User: The target is a cyanophage baseplate Pam3 plug gp18 domain-containing protein from Budviciaceae, possibly a single domain of it: MVQYIKIPLIAGQADQRLDVTLDGETFSLRVIWNELHGYWSMNVYQRNRELIISGVKLVKNIPLIARYNLKSPAGDFIFYDNNSGKERPDFDSLGNDHLLLYRNDNS

The starting nanobody is: QVQLQESGGGLVQPGGSLRLSCAASGSVDNIYTMGWYRQAPGKQRELVAAIFYDGGTLYADSVKGRFTISRDNAKNTVYLQMNSLKPEDTAVYYCTAIDSYTGRRYWGQGTQVTVSS

Predicted starting complex, target first:
Amino acid sequence: MVQYIKIPLIAGQADQRLDVTLDGETFSLRVIWNELHGYWSMNVYQRNRELIISGVKLVKNIPLIARYNLKSPAGDFIFYDNNSGKERPDFDSLGNDHLLLYRNDNS
Amino acid sequence: QVQLQESGGGLVQPGGSLRLSCAASGSVDNIYTMGWYRQAPGKQRELVAAIFYDGGTLYADSVKGRFTISRDNAKNTVYLQMNSLKPEDTAVYYCTAIDSYTGRRYWGQGTQVTVSS
């Protein structure tokens, strides 16, 4: 049974980087607040810091990377609205309001 | 324009099981996410489980290993199998669905689950 895992983002940090294990491999994520346009974006890097994809806008409740047909990571992210009452994610979303999830296995 | 119809709640003893069902009707073509929230008196409504169109699931830590969410896409129906129920699971359980095109979230009317001796 495939479960989404929660990526542990930190509230109140406009630019954060973390290492995560996706599908048994280590990746690096950078999550960045675009202050000019008011949205979060994400870059995904391989373990060796080679860029896989950049500028993924964290739009709520839709698959974020499936359309790019990446070989690795092969799963997908969703920015799930945890009943926040907000029309769109905002700077404060990274606490409990919007959860960055990854589908653990896409066999 | 989505209506959610819940069923399956009731009174059960600790350690017992219940199965909740929720059928979606109306404009259901764009429903990517379905799930269950619960609300105990005096508490905020909290996530129990969600299931996405791709079959992936998300559970609250408090229910992992005891609850199982599943979805029948042909019937636009989501289920919550609740095993090993505890008194702290007592709440009104609400079905929810999200239209991915509009971003609108819909709620059912709620079904009471009571776990008591």
């Amino acid at each position: 049974m495939v479960q989404y895992i929660k990526i542990p983002l930190i509230a109140g940090q406009a630019d954060q980087r973390l290492d995560v294990t996706l599908d048994g491999e280590t990746f690096s994520l950078r999550v960045i607040w675009n202050e000019l346009h008011g949205y979060w974006s994400m870059n995904v890097y391989q373990r060796n810091r080679e860029l896989i994809i950049s500028g993924v806008k964290l739009v709520k409740n839709i698959p974020l990377i499936a359309r790019y047909n990446l070989k690795s990571p092969a799963g997908d992210f969703i920015f799930y609205d945890n009943n926040s009452g907000k029309e769109r994610p905002d700077f404060d979303s990274l606490g409990n309001d919007h959860l960055l999830l990854y589908r653990n296995d896409n066999s | 324009q989505v209506q959610l119809q819940e069923s399956g709640g009731g009174l059960v003893q600790p350690g017992g099981s219940l199965r909740l069902s929720c059928a979606a009707s109306g404009s259901v073509d764009n429903i990517y996410t379905m799930g269950w929230y619960r609300q105990a008196p005096g508490k905020q409504r909290e996530l129990v489980a969600a299931i996405f169109y791709d079959g992936g699931t998300l559970y609250a830590d408090s229910v992992k290993g005891r609850f199982t969410i599943s979805r029948d896409n042909a019937k636009n129906t989501v289920y919550l199998q609740m095993n090993s129920l505890k008194p702290e699971d007592t709440a009104v359980y609400y079905c929810t669905a999200i239209d991915s095109y509009t971003g609108r979230r819909y709620w059912g009317q709620g079904t009471q689950v009571t776990v008591s001796s």

How does it sit?

Model: All structures and outcomes here are computed predictions, not measurements. Numbering runs sequentially along each chain, not by an antibody scheme.

The binder's CDR2 lies against target strands, with F52 and L58 on a hydrophobic patch around the target's Y80 and L101, while T57 pairs its backbone with the target's V2 and Y4. CDR1 reaches the target's P63, CDR3 reaches N61, Y80 and D81, and framework residues Y37 and W107 rest against the target's N83.

Each step mutates the incumbent, the best design so far, and is compared with it. Mutations always name binder residues.

User: What does R105L do? This CDR3 arginine hydrogen-bonds to the target's Y80 and the backbone of D81.

Model: Predicted binding is much weaker, and no reliable pose emerges. Leucine's side chain cannot donate hydrogen bonds, which probably matters at this polar spot.

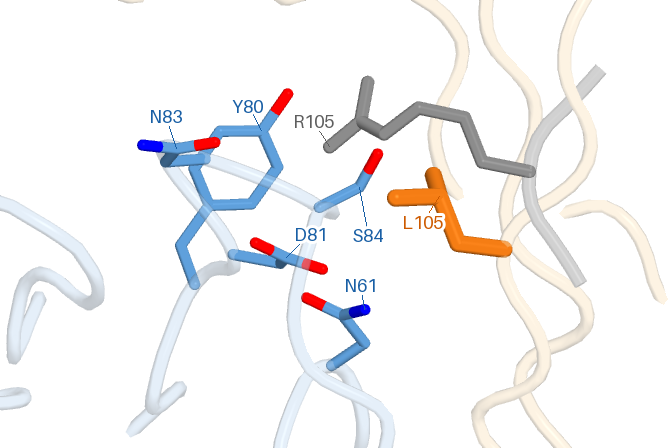
R105L near the target's Y80, D81 and N83, with the old side chain gray, the new one orange and target residues blue. The close-ups each come from a single predicted structure, whose polar contacts are dashed; only those that persist from model to model count as bonds in the text.

User: And G56S, where a CDR2 glycine grazes the target's V2, Y4 and R103?

Model: It falls far behind in the prediction, with no dependable placement. Glycine may permit a tight fit or backbone bend needed for neighboring T57 to pair with the target.

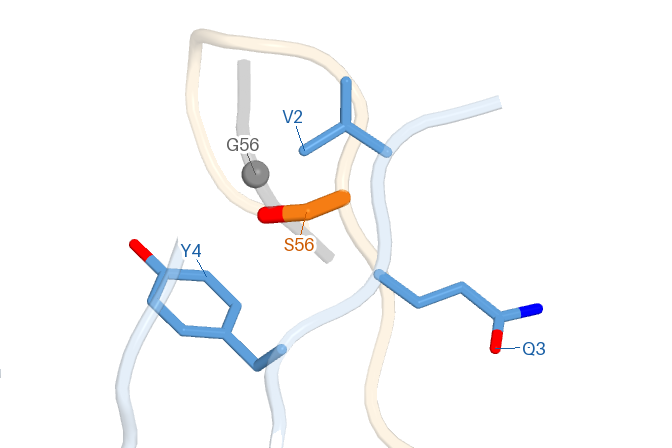
G56S beside the target's V2, Q3 and Y4.

User: Take F52L with I98V. F52 packs against the target's Y4, I78, Y80 and L101, and I98 in CDR3 against N61.

Model: The pair is expected to be a much weaker binder, and its pose is uncertain. Both side chains shrink, perhaps leaving gaps, but their effects cannot be separated.

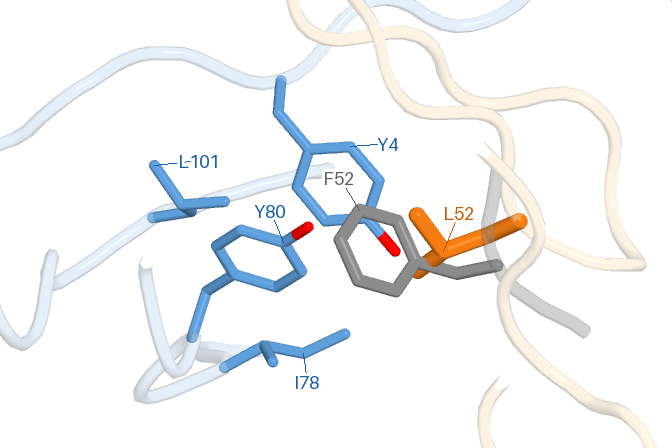
F52L among the target's Y4, I78, Y80 and L101.

User: What about D54W with G103E? D54 in CDR2 hydrogen-bonds to the target's Y4 and forms a salt bridge with its R103. The binder's G103, in CDR3, brushes the target's K60.

Model: This comes out far behind in the prediction, without a convincing pose. Tryptophan may crowd a polar site, or the new negative charge may be unwelcome. Either or both could be responsible.

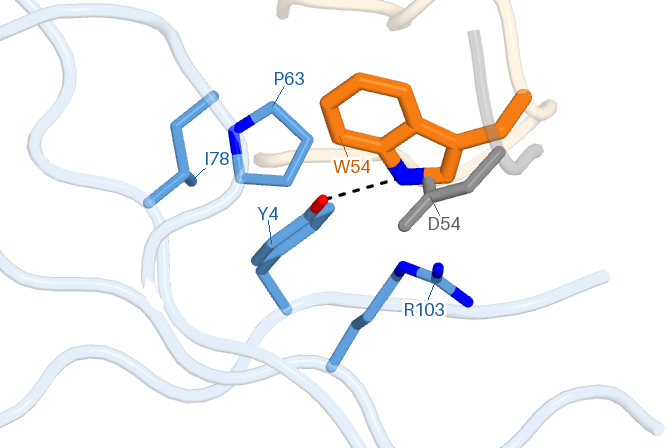
D54W near the target's Y4, I78 and R103.

User: How does I31F fare, at a CDR1 position with no steady target contact?

Model: Predicted binding is about the same, so the starting design stays. Phenylalanine finds no lasting partner either, which likely explains the indifference, although light packing shifts elsewhere.

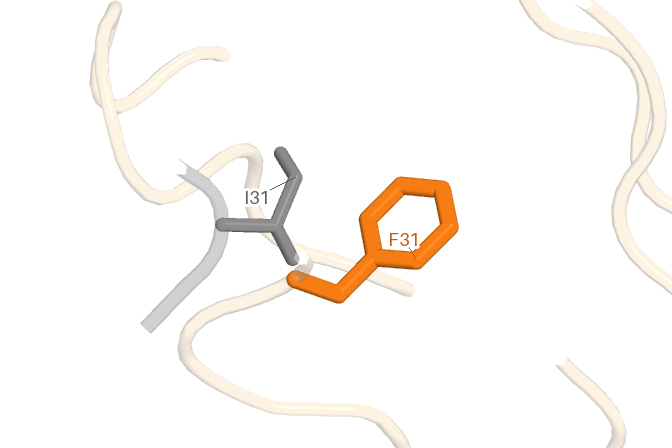
I31F, with no target residue close enough to draw.

User: Back at the glycine skimming the target's V2, Y4 and R103, what does G56Q do?

Model: Predicted binding is far weaker, and the model settles on no trustworthy pose. Since both a small and a long polar side chain fare badly, this position seems to need glycine's compactness or flexibility.

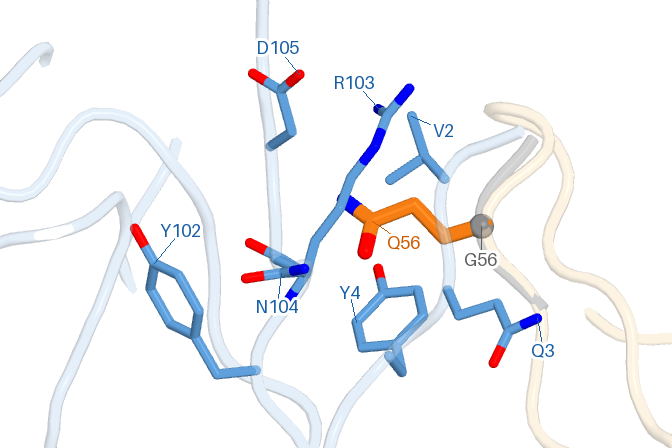
G56Q, laid onto the earlier design's pose, near the target's V2, Y4 and R103.

User: And G103Q alone, replacing the glycine that brushes the target's K60?

Model: It comes out ahead in the prediction and becomes the incumbent. Glutamine packs against the target's K60 and hydrogen-bonds to its backbone and to N61. Its reach and neutral amide probably suit this loop's polar groups.

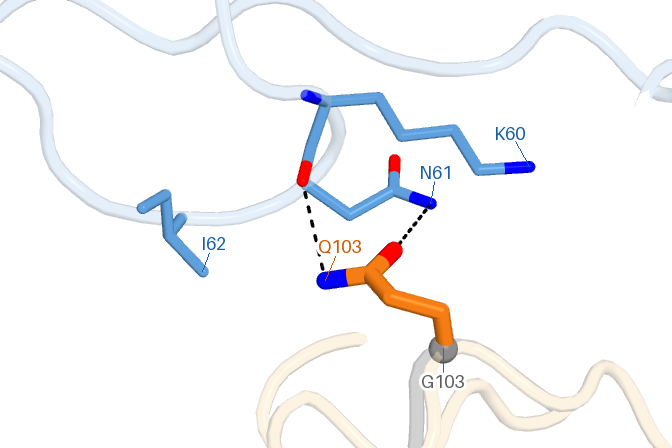
G103Q beside the target's K60, N61 and I62.

User: With Q103 in place, consider F52M and I98L. The old residues cover the target's Y4, I78, Y80 and L101, and its N61, respectively.

Model: The prediction is about level, and the incumbent stays. M52 keeps only the target's Y4 and I78, while L98 touches both N61 and Y80. The binder's R105 loses its bond to Y80. Leucine may make up for some lost packing, but neither mutation is isolated.

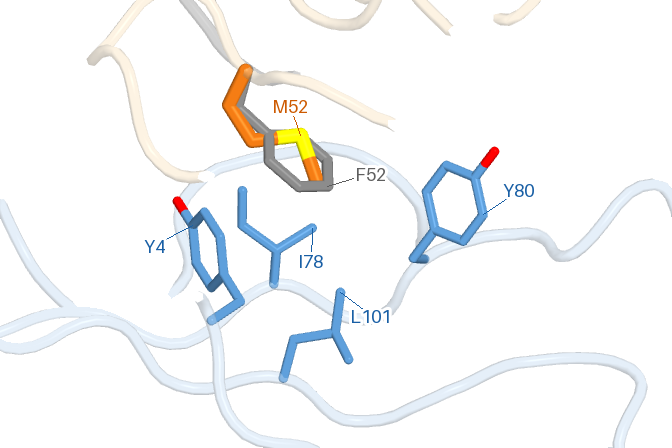
F52M among the target's Y4, I78, Y80 and L101.

User: What of T33F, at a CDR1 threonine resting on the target's Y80?

Model: It is expected to be a weaker binder. The ring still touches Y80, but the binder's Q103 loses its hold on the target's K60. The extra bulk may nudge the loops out of position.

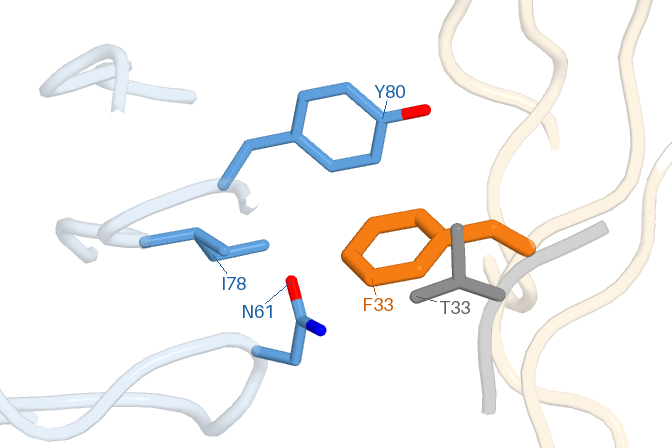
T33F near the target's N61, I78 and Y80.

User: How about R105I? The arginine bonds to the target's Y80 and D81 backbone, and now also packs against N83.

Model: Predicted binding is much weaker. Isoleucine only grazes D81, and small gains elsewhere do not compensate. Like leucine, it lacks arginine's length and hydrogen-bond donors, the likely problem.

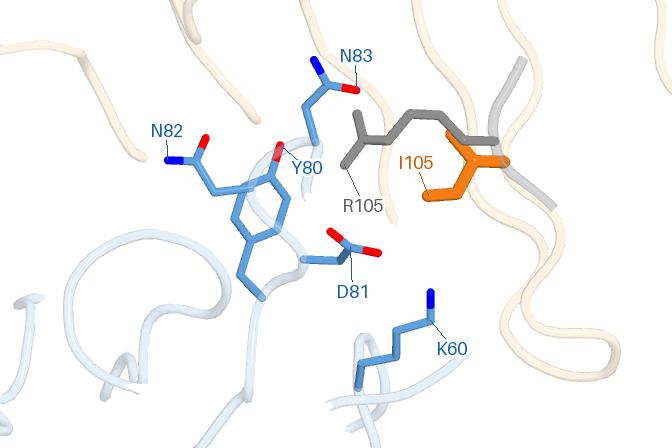
R105I near the target's Y80, D81 and N83.

User: And Q103I, replacing the glutamine bonded to the target's K60 backbone and N61?

Model: That lands far behind in the prediction. Isoleucine still packs against K60 but makes neither hydrogen bond, suggesting that the amide matters more than simply filling the space.

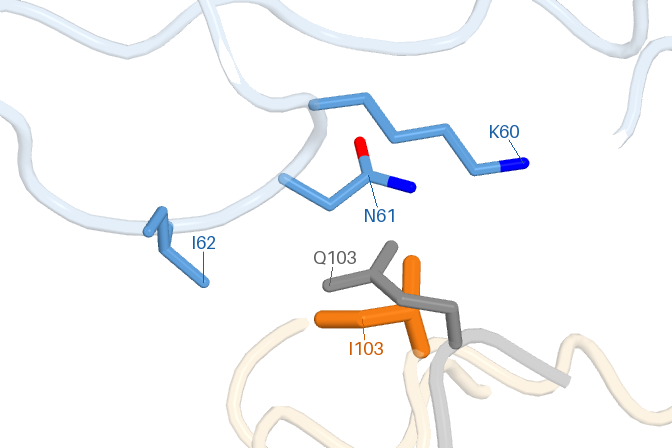
Q103I beside the target's K60, N61 and I62.

User: What does R105T do to the site at the target's Y80, D81 and N83?

Model: The variant is expected to be a weaker binder, though the drop is smaller than with leucine or isoleucine. Threonine keeps no steady target contact. It is polar, but apparently too short to reach arginine's partners.

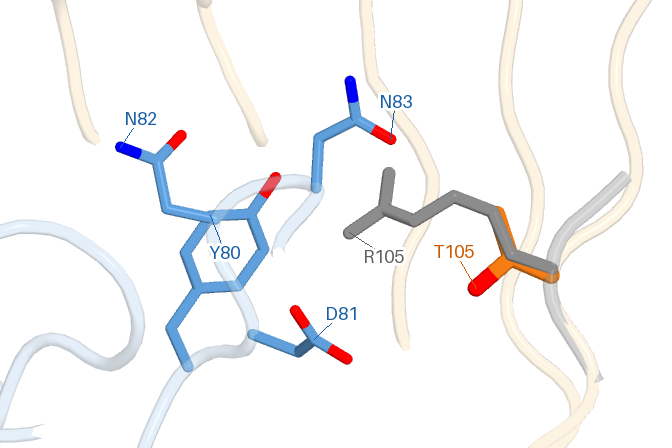
R105T near the target's Y80, D81 and N83.

User: Consider D54N with G55S in CDR2. D54 bonds to the target's Y4 and salt-bridges its R103, while G55 just touches V2.

Model: Predicted binding is stronger, and both mutations enter the incumbent. N54 gives up the salt bridge but keeps the Y4 bond and packs against Y4 and R103. S55 only grazes the target's M1 and V2. Elsewhere, the binder's Y53 gains contact with P63 and a hydrogen bond to D76, and its S100 bonds to the N61 backbone. The loops may be settling differently, though this step cannot say which mutation is responsible.

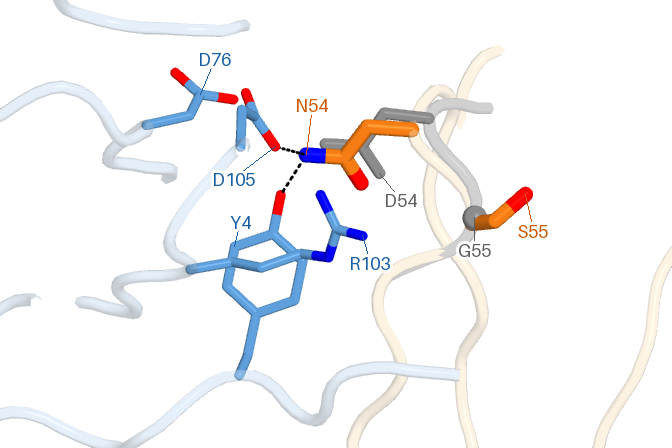
D54N and G55S, with the target's Y4, D76 and R103.

User: What if N54D reverts only the asparagine, which contacts the target's Y4 and R103?

Model: Predicted binding is essentially unchanged, so N54 stays. The salt bridge returns and the Y4 bond persists, suggesting that charge here adds little.

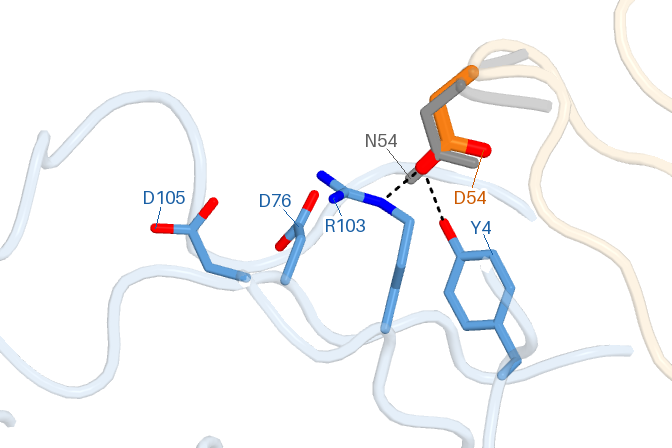
N54D near the target's Y4, D76 and R103.

User: And if S55G reverts only the serine, which grazes the target's M1 and V2?

Model: It comes out behind in the prediction. Glycine still brushes M1, but the bonds from the binder's Y53 to D76 and S100 to N61 vanish. Together the reversions credit S55 with the earlier gain. Its own contacts hardly explain that, so it may work by shaping the loop.

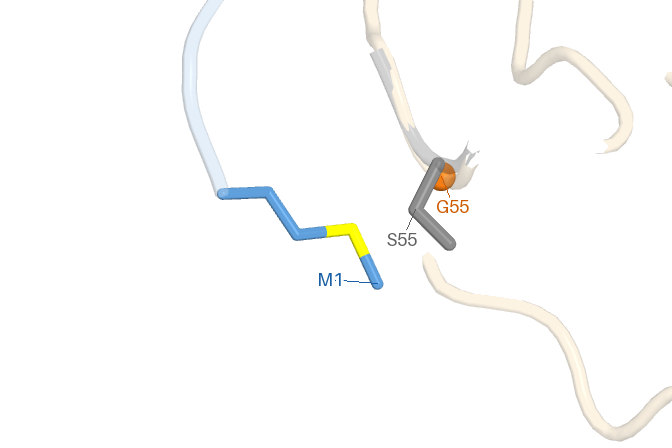
S55G beside the target's M1.

User: What happens with L58G, where the CDR2 leucine leans on the target's L101?

Model: A much weaker binder is expected. Glycine has no steady contact, and the binder's Q103 loses its bond to N61. Removing the leucine probably uncovers hydrophobic surface and loosens the backbone beside T57.

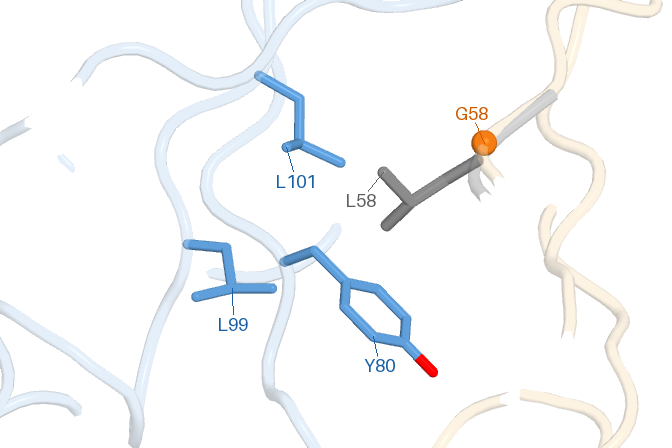
L58G near the target's Y80, L99 and L101.

User: And Y53I? This CDR2 tyrosine packs against the target's P63 and bonds to D76.

Model: Predicted binding is weaker. Isoleucine holds neither partner, and the binder's S100 loses its bond to N61. A long, flat ring with a hydroxyl seems better suited to spanning a proline and an aspartate.

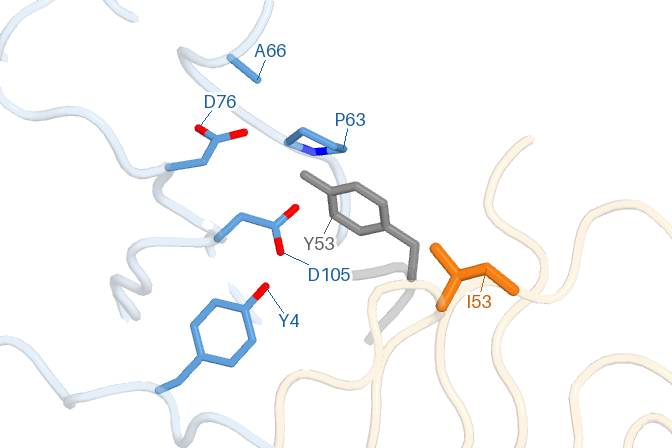
Y53I near the target's Y4, P63 and D76.

User: What about F52G, removing the ring that lies on the target's Y4, I78, Y80 and L101?

Model: It trails far behind in the prediction. Glycine merely skims Y4, and the binder's Y53 and S100 lose their contacts too. The binder's Y32 and A50 pick up some packing, but apparently cannot replace a large hydrophobic side chain here.

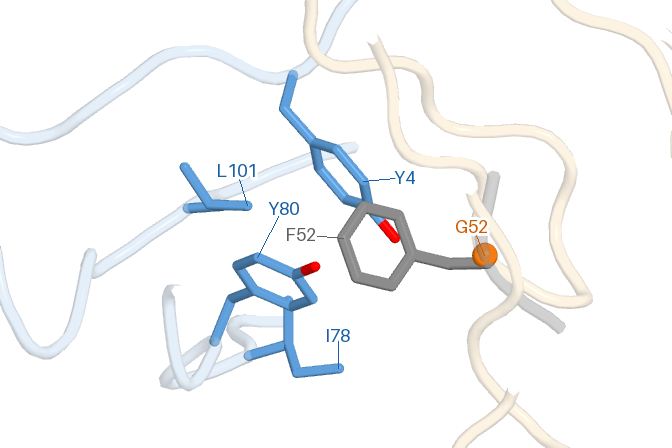
F52G among the target's Y4, I78, Y80 and L101.

User: How does Y32F fare? This CDR1 tyrosine now only brushes the target's P63.

Model: It is expected to be a stronger binder and becomes the incumbent. Phenylalanine packs against the target's N61, I62, P63 and I78. The binder's Q103 shifts its backbone bond from K60 to N61, while S100 loses its bond and T33 its packing on Y80. Without a hydroxyl to accommodate, the ring can probably sink further into this largely nonpolar spot.

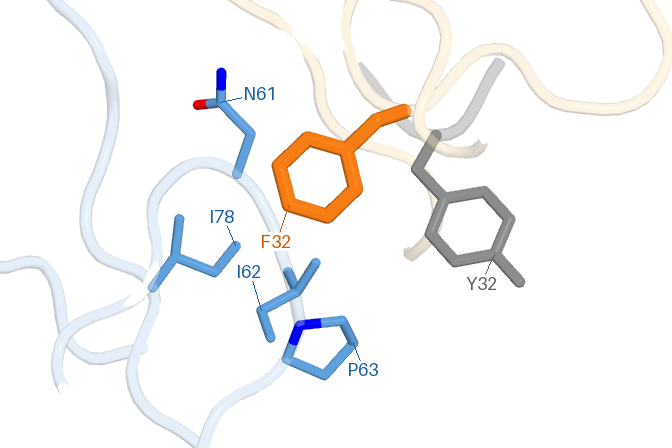
Y32F against the target's N61, I62, P63 and I78.

User: Which design is best overall?

Model: The one carrying Y32F, D54N, G55S and G103Q. It comes out far ahead of the start in the prediction, with a confidently modeled interface: QVQLQESGGGLVQPGGSLRLSCAASGSVDNIFTMGWYRQAPGKQRELVAAIFYNSGTLYADSVKGRFTISRDNAKNTVYLQMNSLKPEDTAVYYCTAIDSYTQRRYWGQGTQVTVSS

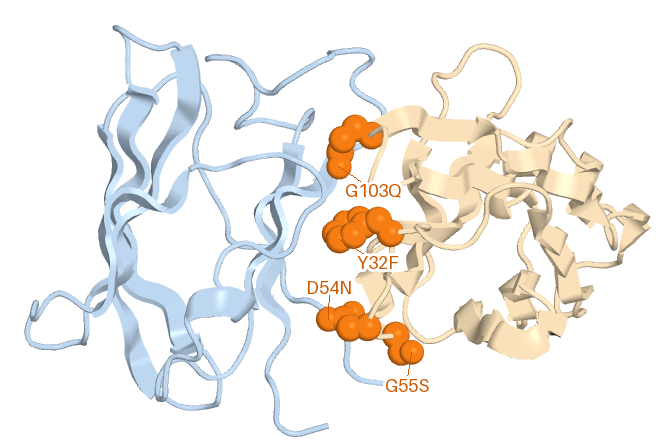
The final complex, with the target pale blue, the binder pale orange and side chains that differ from the start as orange spheres.

User: So what does this target want from a binder?

Model: The predictions favor hydrophobic cover of the target's Y4, I78, Y80 and L101 by the binder's F52 and L58, with F32 and Y53 around the target's P63. Methionine at 52 is tolerated, at least alongside L98.

Around that core, they favor long polar side chains: the binder's Q103 for the target's N61 loop, and R105 for its Y80 and D81 backbone. In CDR2 they favor serine at 55, glycine at 56, and either asparagine or aspartate at 54. The backbone pairing of T57 and the framework contacts of Y37 and W107 persist in the final design, though no step mutates those residues.

They argue against stripping the side chains from binder positions 52 or 58, adding one at 56, putting a bulky ring at 33, or replacing Y53, Q103 or R105 with aliphatic residues.